Biochemist: The target is UDP-3-O-acyl-N-acetylglucosamine deacetylase from Acinetobacter baumannii.

Target sequence: MVKQRTLNRVVKASGIGLHSGQKVMINFIPHTVDGGIVFRRIDLDPPVDIPANALLIQEAFMCSNLVTGDIKVGTIEHVMSAIAGLGIDNLIVEVSASEVPIMDGSAGPFIYLLMQGGLCEQDAPKKFIKIFSVHDK

Starting minibinder: MKRGNVDVEITYLEKLPNGNYDAELIIRMKKGAPIDFAVEVVMKPDEDEQDARDKFYEAAFQIGEAAARGNQ

Backbone model:
């Protein structure tokens, strides 16, 4: 049985937003079982949560699905790639703007950032995409 | 402190009541904007402040070296 994962500790970082050129804060916060990956715009009052699919099936789905009304978070593909690569199912990703910091334009720095939080196995099985994969985990 | 093309500065360091350390760091690469990084590091009973600093530096260099490689 493969268990769901989150972080053990909060990791905070900041970098420059590609579009705005300004400093953007990004915080990685442990989240509950079945909470999924949730982006939280903390620059808004009240803050706004935009759920994301933790299962990576198509790049287009990840980029196009982070809009609720007029509120969005752009440039999520690299941080989502890092989250998926580390097998993280449940995480709150706070951002202080409508975009994730660019970093180097890859998943690499995000992988190392997330690893500093420590991976935490949770007492629940991973949920897989509904296909004919049985016990292949 | 410098390693390769990465310069790391600890800008804040605090020992927490639970014995862990909390720090804020700036990671500077030769290209690209600097990265601010903050995290709490878990400490073993026999570890001291220098051990905490070593952990923070290593984490920051890993992040910065990955970022510098991607900027090449």
């Amino acid at each position: 049985m493969v268990k769901q994962r989150t972080l053990n500790r909060v990791v905070k970082a900041s970098g420059i937003g590609l579009h705005s050129g300004q400093k953007v804060m990004i915080n990685f916060i442990p989240h509950t079982v079945d909470g999924g990956i949730v982006f939280r715009r903390i620059d808004l009052d009240p803050p706004v949560d935009i759920p994301a699919n933790a299962l990576l099936i198509q790049e287009a789905f990840m980029c196009s699905n982070l809009v609720t009304g007029d509120i969005k978070v752009g440039t999520i593909e690299h941080v989502m790639s890092a989250i998926a690569g580390l097998g993280i199912d449940n995480l709150i990703v706070e951002v202080s703007a409508s975009e994730v910091p660019i970093m180097d334009g890859s998943a690499g720095p995000f992988i190392y950032l997330l690893m500093q939080g420590g991976l935490c196995e949770q007492d629940a099985p991973k949920k897989f995409i509904k296909i004919f994969s049985v016990h292949d985990k | 402190m410098k390693r390769g093309n990465v310069d790391v500065e600890i800008t804040y360091l605090e020992k927490l009541p639970n014995g862990n350390y909390d720090a804020e760091l700036i990671i500077r690469m030769k290209k690209g904007a600097p990265i601010d990084f903050a995290v709490e590091v878990v400490m073993k009973p026999d570890e001291d402040e220098q051990d905490a600093r070593d952990k923070f530096y290593e984490a920051a260099f890993q992040i910065g070296e990955a970022a510098a490689r991607g900027n090449q």

Structural biologist: Every structure and binding outcome here is a computational prediction, not a measurement.

Biochemist: The first mutant is V42P, in a binder loop where valine rests against the target's R9. What happens?

Structural biologist: It ranks higher than the starting design and becomes the baseline. Proline keeps the contact with R9. Its ring restricts the backbone, so it may hold the loop in a shape that suits the target.

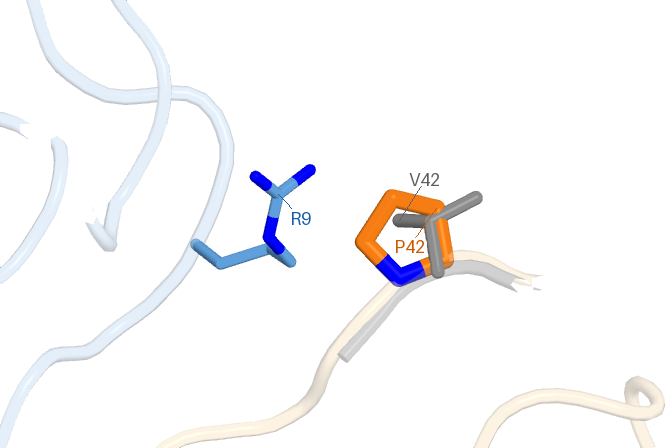
V42P beside the target's R9, with the old side chain gray, the new one orange and target residues blue. Here and below, any dashes link polar atoms that lie close in one sampled model; the text goes by what most predictions agree on, which may be fewer bonds.

Biochemist: What about I35L+R69M? I35, on the binder's fourth strand, contacts the target's M103, while the helix residue R69 grazes the target's Y112.

Structural biologist: Predicted affinity falls. Leucine still reaches M103, but methionine makes no lasting target contact. The loss could reflect isoleucine's greater preference for strands, the missing arginine, or both.

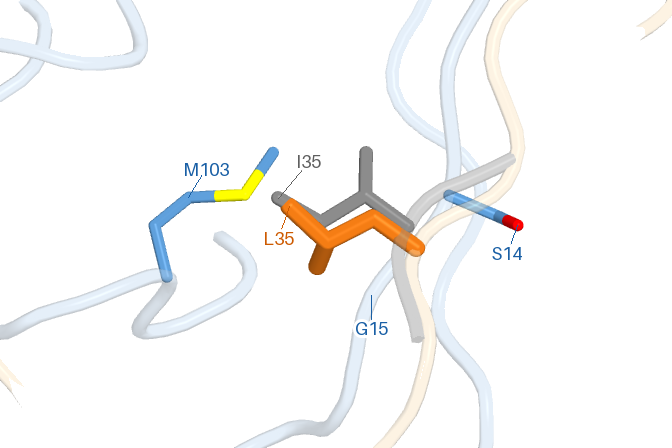
I35L with the target's S14, G15 and M103.

Biochemist: L25A+I26T changes the binder's third strand, where neither residue has a stable contact with the target. How does it fare?

Structural biologist: It outperforms the baseline in silico by a large margin, so both mutations join V42P in the new baseline. Neither new residue engages the target. Elsewhere, the binder's V39 gains contact with the target's R9, and the binder's E40 loses its backbone hydrogen bond to that arginine. The smaller side chains may let the fold settle differently, but the contacts don't explain the gain.

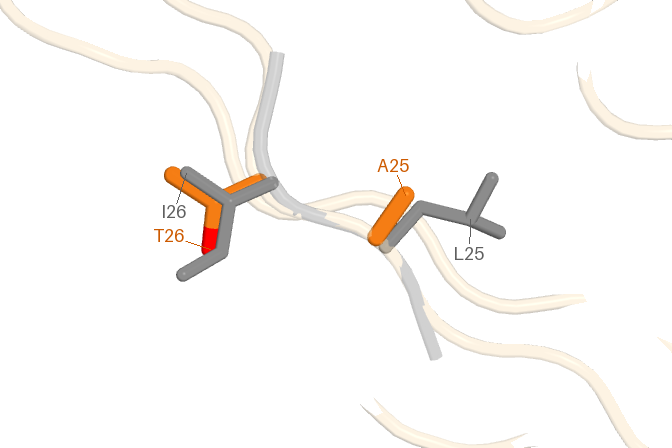
L25A+I26T, with no target residue near enough to be drawn.

Biochemist: Q62F+I63M sits on the binder's helix. Both original residues lean on the target's Y112, and I63 also meets the target's L113.

Structural biologist: That mutant ranks far lower, and the model cannot place it on the target with confidence. There are no reliable new contacts to read. A bulky ring beside a longer, more flexible side chain may spoil the helix's fit.

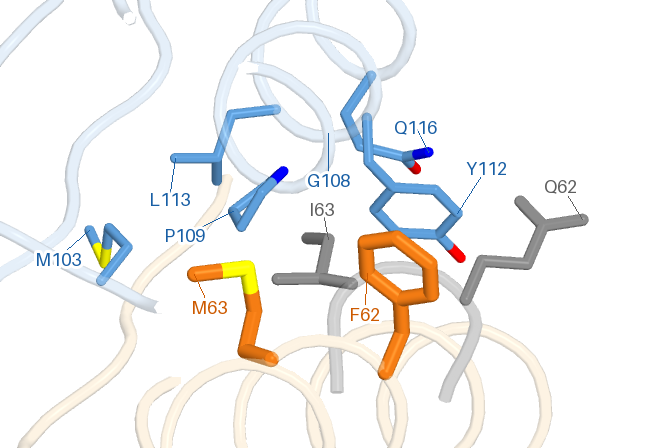
Q62F+I63M with the target's M103, G108, P109, Y112, L113 and Q116.

Biochemist: And Q62F+A67Y? Besides Q62's contact with the target's Y112, this changes a helix alanine that brushes the target's D104 and P109.

Structural biologist: Predicted affinity falls sharply. F62 keeps the Y112 contact and Y67 reaches the target's M103. The binder's D36 gains a backbone hydrogen bond to the target's S14, but its I35, V39 and N71 lose contact with the target's M103, R9 and D104, respectively. Tyrosine may crowd I35 out, though phenylalanine could share the blame.

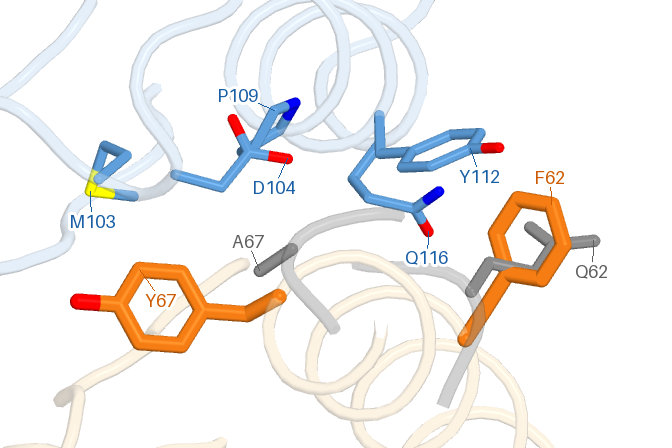
Q62F+A67Y with the target's M103, D104, P109, Y112 and Q116.

Biochemist: Next is D36H+P42A. The binder's strand residue D36 hydrogen-bonds to the target's S14 through both backbone and side chain, and forms a salt bridge with the target's K23. P42 lies against the target's R9.

Structural biologist: It underperforms badly in silico. Histidine keeps the backbone pairing and touches S14, but the side-chain hydrogen bond and salt bridge disappear. Alanine only skims R9, which now contacts the binder's E40 instead of V39. Losing the charge pair and loosening the loop are both plausible costs.

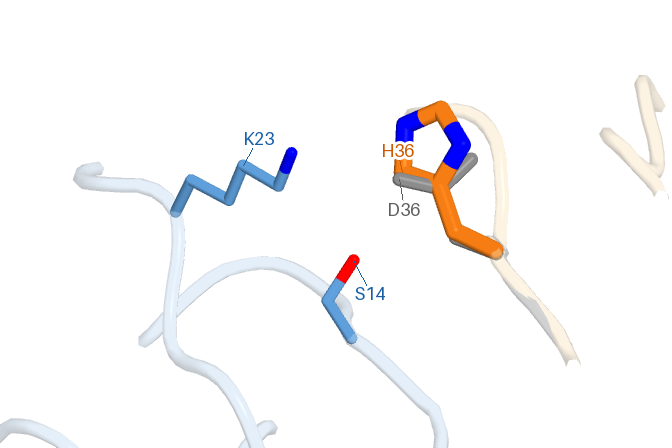
D36H with the target's S14 and K23.

Biochemist: What does E40D do? This glutamate, on the binder's fourth strand, has only a glancing contact with the target's R9.

Structural biologist: The ranking is essentially unchanged, and the baseline stays. Aspartate is just as peripheral to R9, which suggests the acid's length matters little.

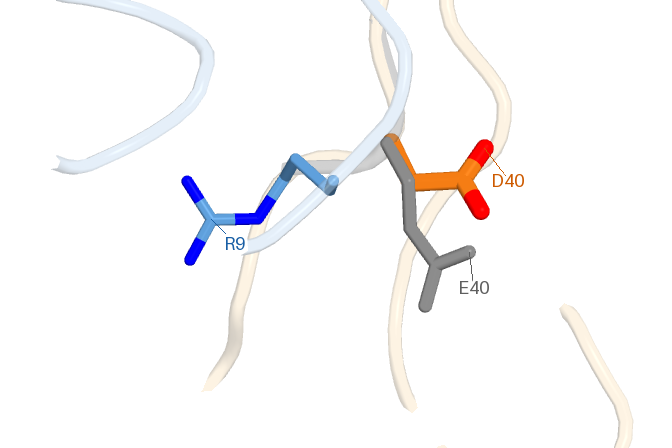
E40D beside the target's R9.

Biochemist: Take F37D+A38Q, on the same strand. F37 nestles against the target's V11, L113 and Q116, and A38 hydrogen-bonds backbone to backbone with the target's K12.

Structural biologist: Predicted affinity falls steeply, and no trustworthy bound arrangement emerges. Aspartate would put a charge where an aromatic ring covers a largely hydrophobic patch. That is the likelier cause, although glutamine's effect cannot be separated from it.

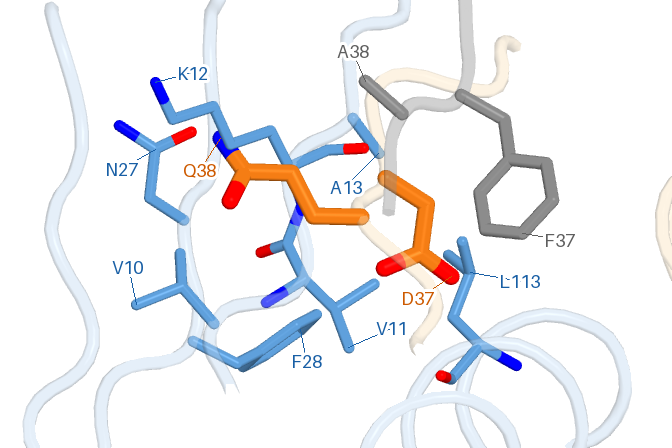
F37D+A38Q laid onto the baseline's pose, with the target's V10, V11, K12, A13, N27, F28 and L113.

Biochemist: How about A38Y+E40P? Again, A38 pairs with the backbone of the target's K12, and E40 grazes the target's R9.

Structural biologist: This one ranks much lower. Tyrosine retains the pairing and adds contact with K12, while proline sits more closely against R9, so the contacts don't account for the drop. Proline lacks a backbone NH and often distorts strands, and tyrosine may be too bulky.

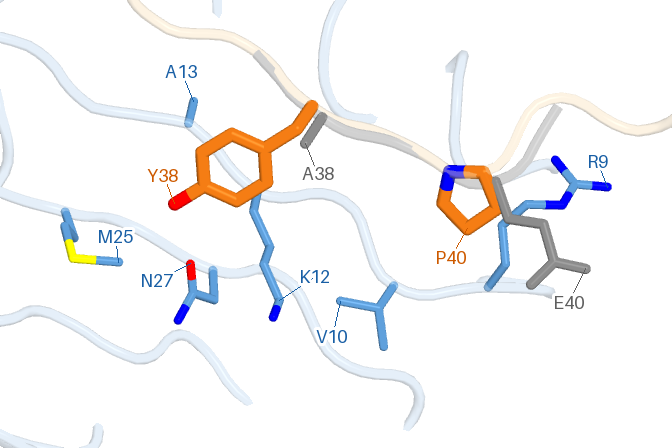
A38Y+E40P with the target's R9, V10, K12, A13, M25 and N27.

Biochemist: I35T+I63V shrinks the binder's isoleucines that touch the target's M103 and its Y112 and L113, respectively.

Structural biologist: The mutant underperforms in silico. Valine keeps both partners, but threonine only brushes M103 and the target's S14. The binder's D36 and E40 gain backbone hydrogen bonds to the target's S14 and R9, while its V39 leaves R9. Reduced hydrophobic coverage at either mutated site may outweigh those bonds.

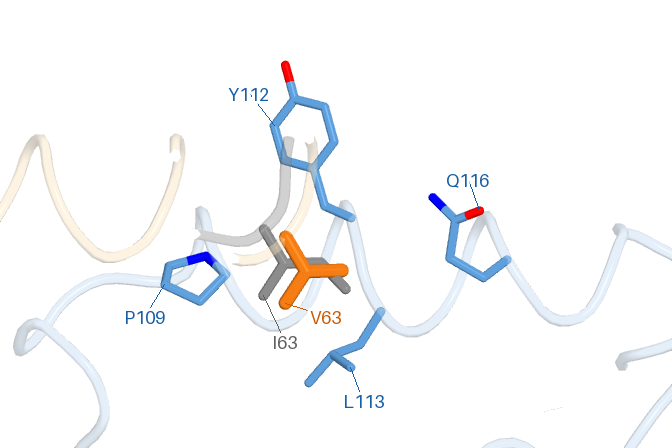
I63V with the target's P109, Y112, L113 and Q116.

Biochemist: In A59R+R69I, both on the binder's helix, the alanine starts against the target's Q116 and the arginine at the fringe of the target's Y112. What is the outcome?

Structural biologist: It ranks lower. R59 still meets Q116 but brings its positive charge near the target's R9, and I69 has no persistent target contact. Repulsion could contribute, though so could added bulk or the loss of R69.

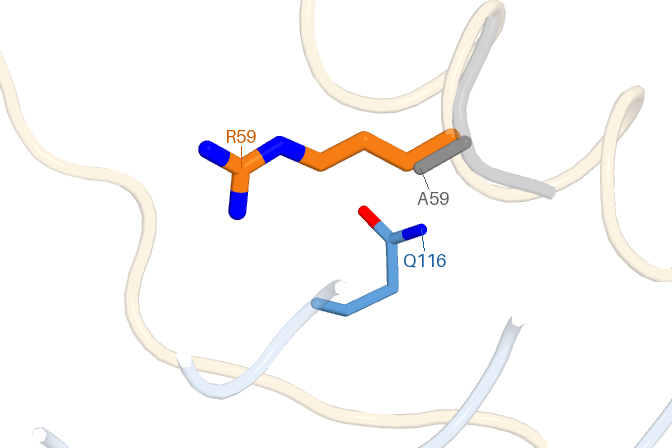
A59R beside the target's Q116.

Biochemist: What about Q62W alone, replacing the binder's glutamine against the target's Y112?

Structural biologist: Predicted affinity falls, even though tryptophan also lies against Y112. Here the cost belongs to a single mutation. Together with the Q62F mutants, it suggests that this site suits a flexible polar side chain better than an aromatic ring.

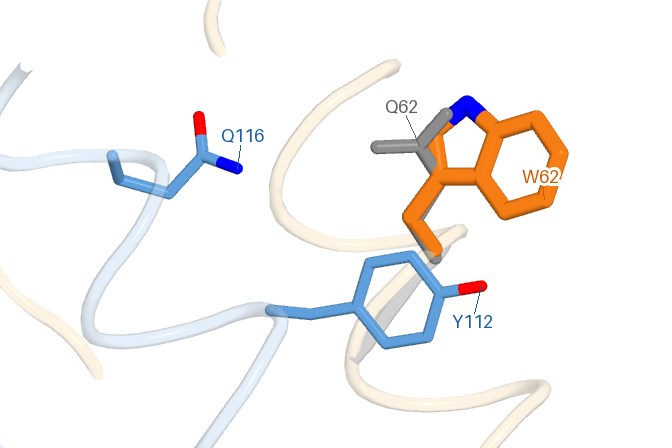
Q62W with the target's Y112 and Q116.

Biochemist: Then A59H+A67H. In the binder's helix, A59 contacts the target's Q116, and A67 lightly touches the target's D104 and P109.

Structural biologist: It ranks far below the baseline. H59 adds a hydrogen bond to Q116, and H67 settles against the target's M103, D104 and P109, but the binder's N71 loses D104. Perhaps the larger side chains prop the helix out of position despite their new contacts.

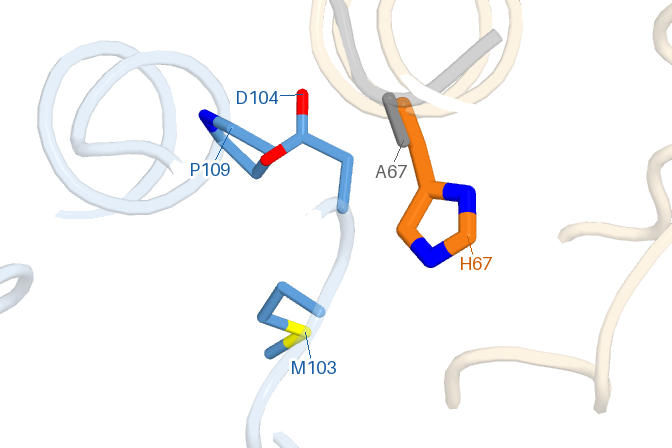
A67H with the target's M103, D104 and P109.

Biochemist: E40K reverses the charge of the binder residue that skims the target's R9. How does it compare?

Structural biologist: Predicted affinity holds about level, so the baseline stands. Lysine also makes only marginal contact with R9. With glutamate, aspartate and lysine ranking alike, charge seems unimportant here.

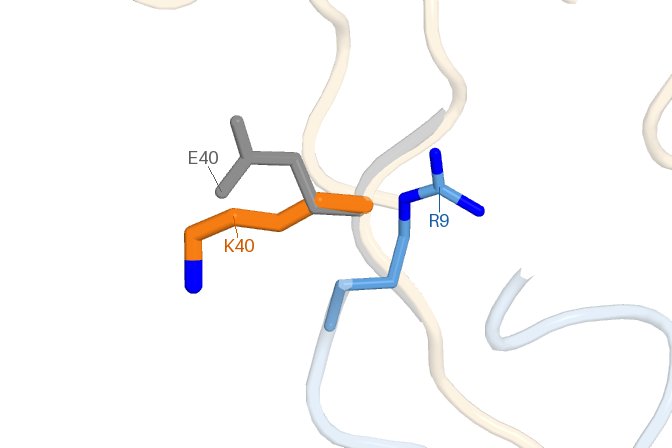
E40K beside the target's R9.

Biochemist: And A66I, where the binder's helix meets the target's P109 and Y112?

Structural biologist: It performs about the same in silico and is not carried forward. Isoleucine keeps those contacts and extends to the target's G108. There appears to be room for it, but no clear reward for filling that room.

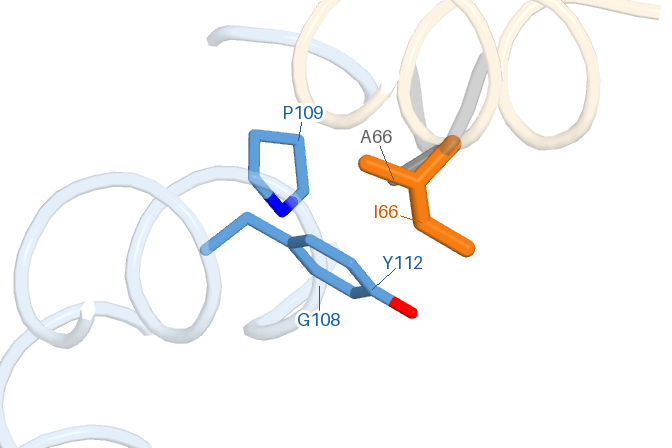
A66I with the target's G108, P109 and Y112.

Biochemist: V39I lengthens a binder strand residue that rests on the target's R9.

Structural biologist: The ranking hardly moves, and valine stays. Isoleucine contacts the target's V11 and Q116 instead of R9. Both side chains are hydrophobic and branched near the backbone, so this may be an even trade.

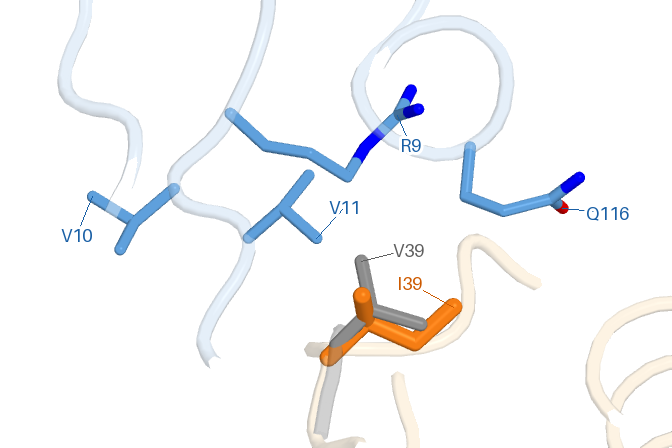
V39I with the target's R9, V10, V11 and Q116.

Biochemist: What happens with P42A+A59E? The binder's proline touches the target's R9, and its alanine the target's Q116.

Structural biologist: Predicted affinity falls a long way. A42 only grazes R9, while E59 keeps Q116 and forms a salt bridge with R9. The binder also gains a V39 contact with the target's V11, an E40 backbone hydrogen bond to R9 and a Q62 hydrogen bond to Q116. Those gains leave the result unexplained. Losing proline may be costly, or position 59 may lack room whatever the charge.

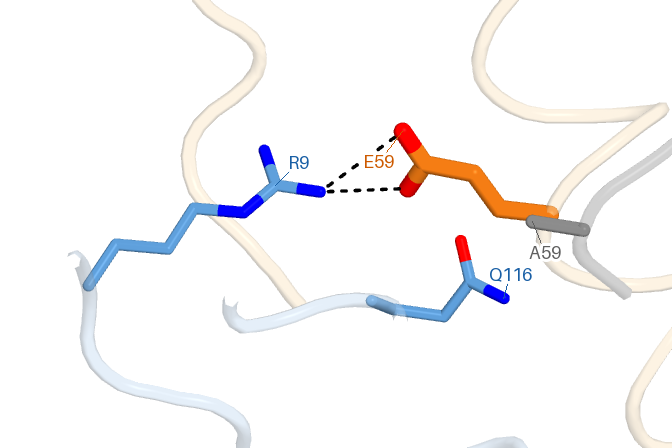
A59E with the target's R9 and Q116.

Biochemist: Consider A38L+A67V. The binder's A38 pairs with the backbone of the target's K12, and A67 brushes the target's D104 and P109.

Structural biologist: It underperforms the baseline in silico. Leucine keeps the pairing and leans on K12, and valine presses on P109. The binder's D36 gains a backbone hydrogen bond to the target's S14, while its V39 loses the target's R9. Extra bulk may shift the fit, and valine is less suited to helices than alanine.

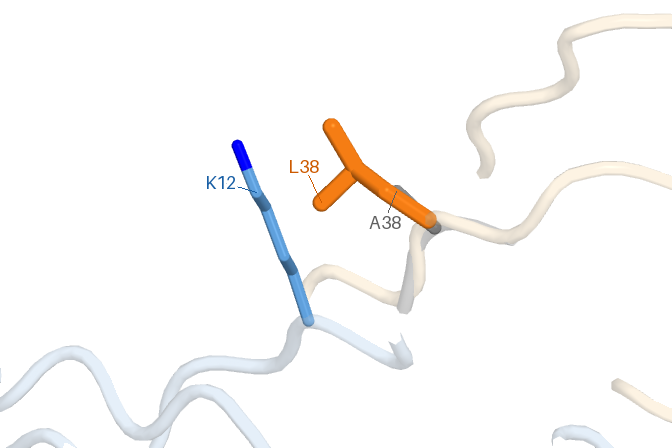
A38L beside the target's K12.

Biochemist: And D36L+E40I? The binder's D36 has hydrogen bonds to the target's S14 and a salt bridge with its K23, while E40 grazes the target's R9.

Structural biologist: The mutant ranks far lower. Leucine preserves the backbone pairing and touches S14 and K23, but cannot supply the side-chain hydrogen bond or salt bridge. Isoleucine skims R9 and the target's V10. Since position 40 tolerates aspartate and lysine, losing D36 is the likelier cause, though isoleucine is not tested alone.

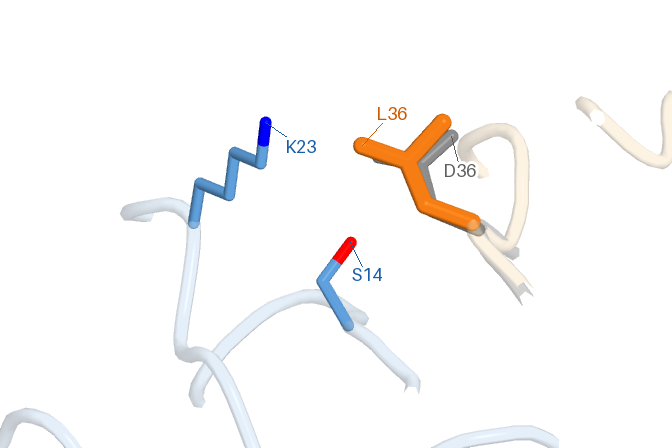
D36L with the target's S14 and K23.

Biochemist: Which design is best overall?

Structural biologist: The one carrying L25A+I26T+V42P, which ranks far higher than the start and has a confidently predicted interface.

Final sequence: MKRGNVDVEITYLEKLPNGNYDAEATIRMKKGAPIDFAVEVPMKPDEDEQDARDKFYEAAFQIGEAAARGNQ

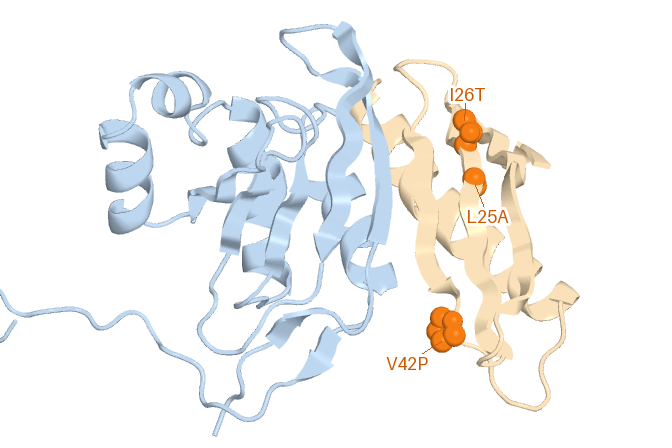
The whole final complex, with the target pale blue, the binder pale orange and side chains that differ from the start as orange spheres.

Biochemist: So what does this target want from a binder?

Structural biologist: The predictions favor a strand that pairs with the target's K12 and S14 through binder positions 38 and 36, with aspartate at 36 for the target's K23. Hydrophobic binder residues surround that pairing: I35 on the target's M103, F37 on its V11, L113 and Q116, and valine or isoleucine at 39. In the binder's loops, A33 meets the target's I16, and proline at 42 is favored beside its R9.

On the binder's helix, they favor polar Q62 and hydrophobic I63 against the target's Y112, with N71 reaching its D104. Position 66 accepts alanine or isoleucine, and strand position 40 takes either charge. Away from the interface, A25 and T26 are favored as a pair.

The predictions argue against aromatics at binder position 62. They also disfavor replacing D36 or F37, putting proline at 40, and enlarging the alanines at 38, 59 and 67, though that evidence comes only from paired mutations. Extra contacts alone are no guide to higher predicted affinity.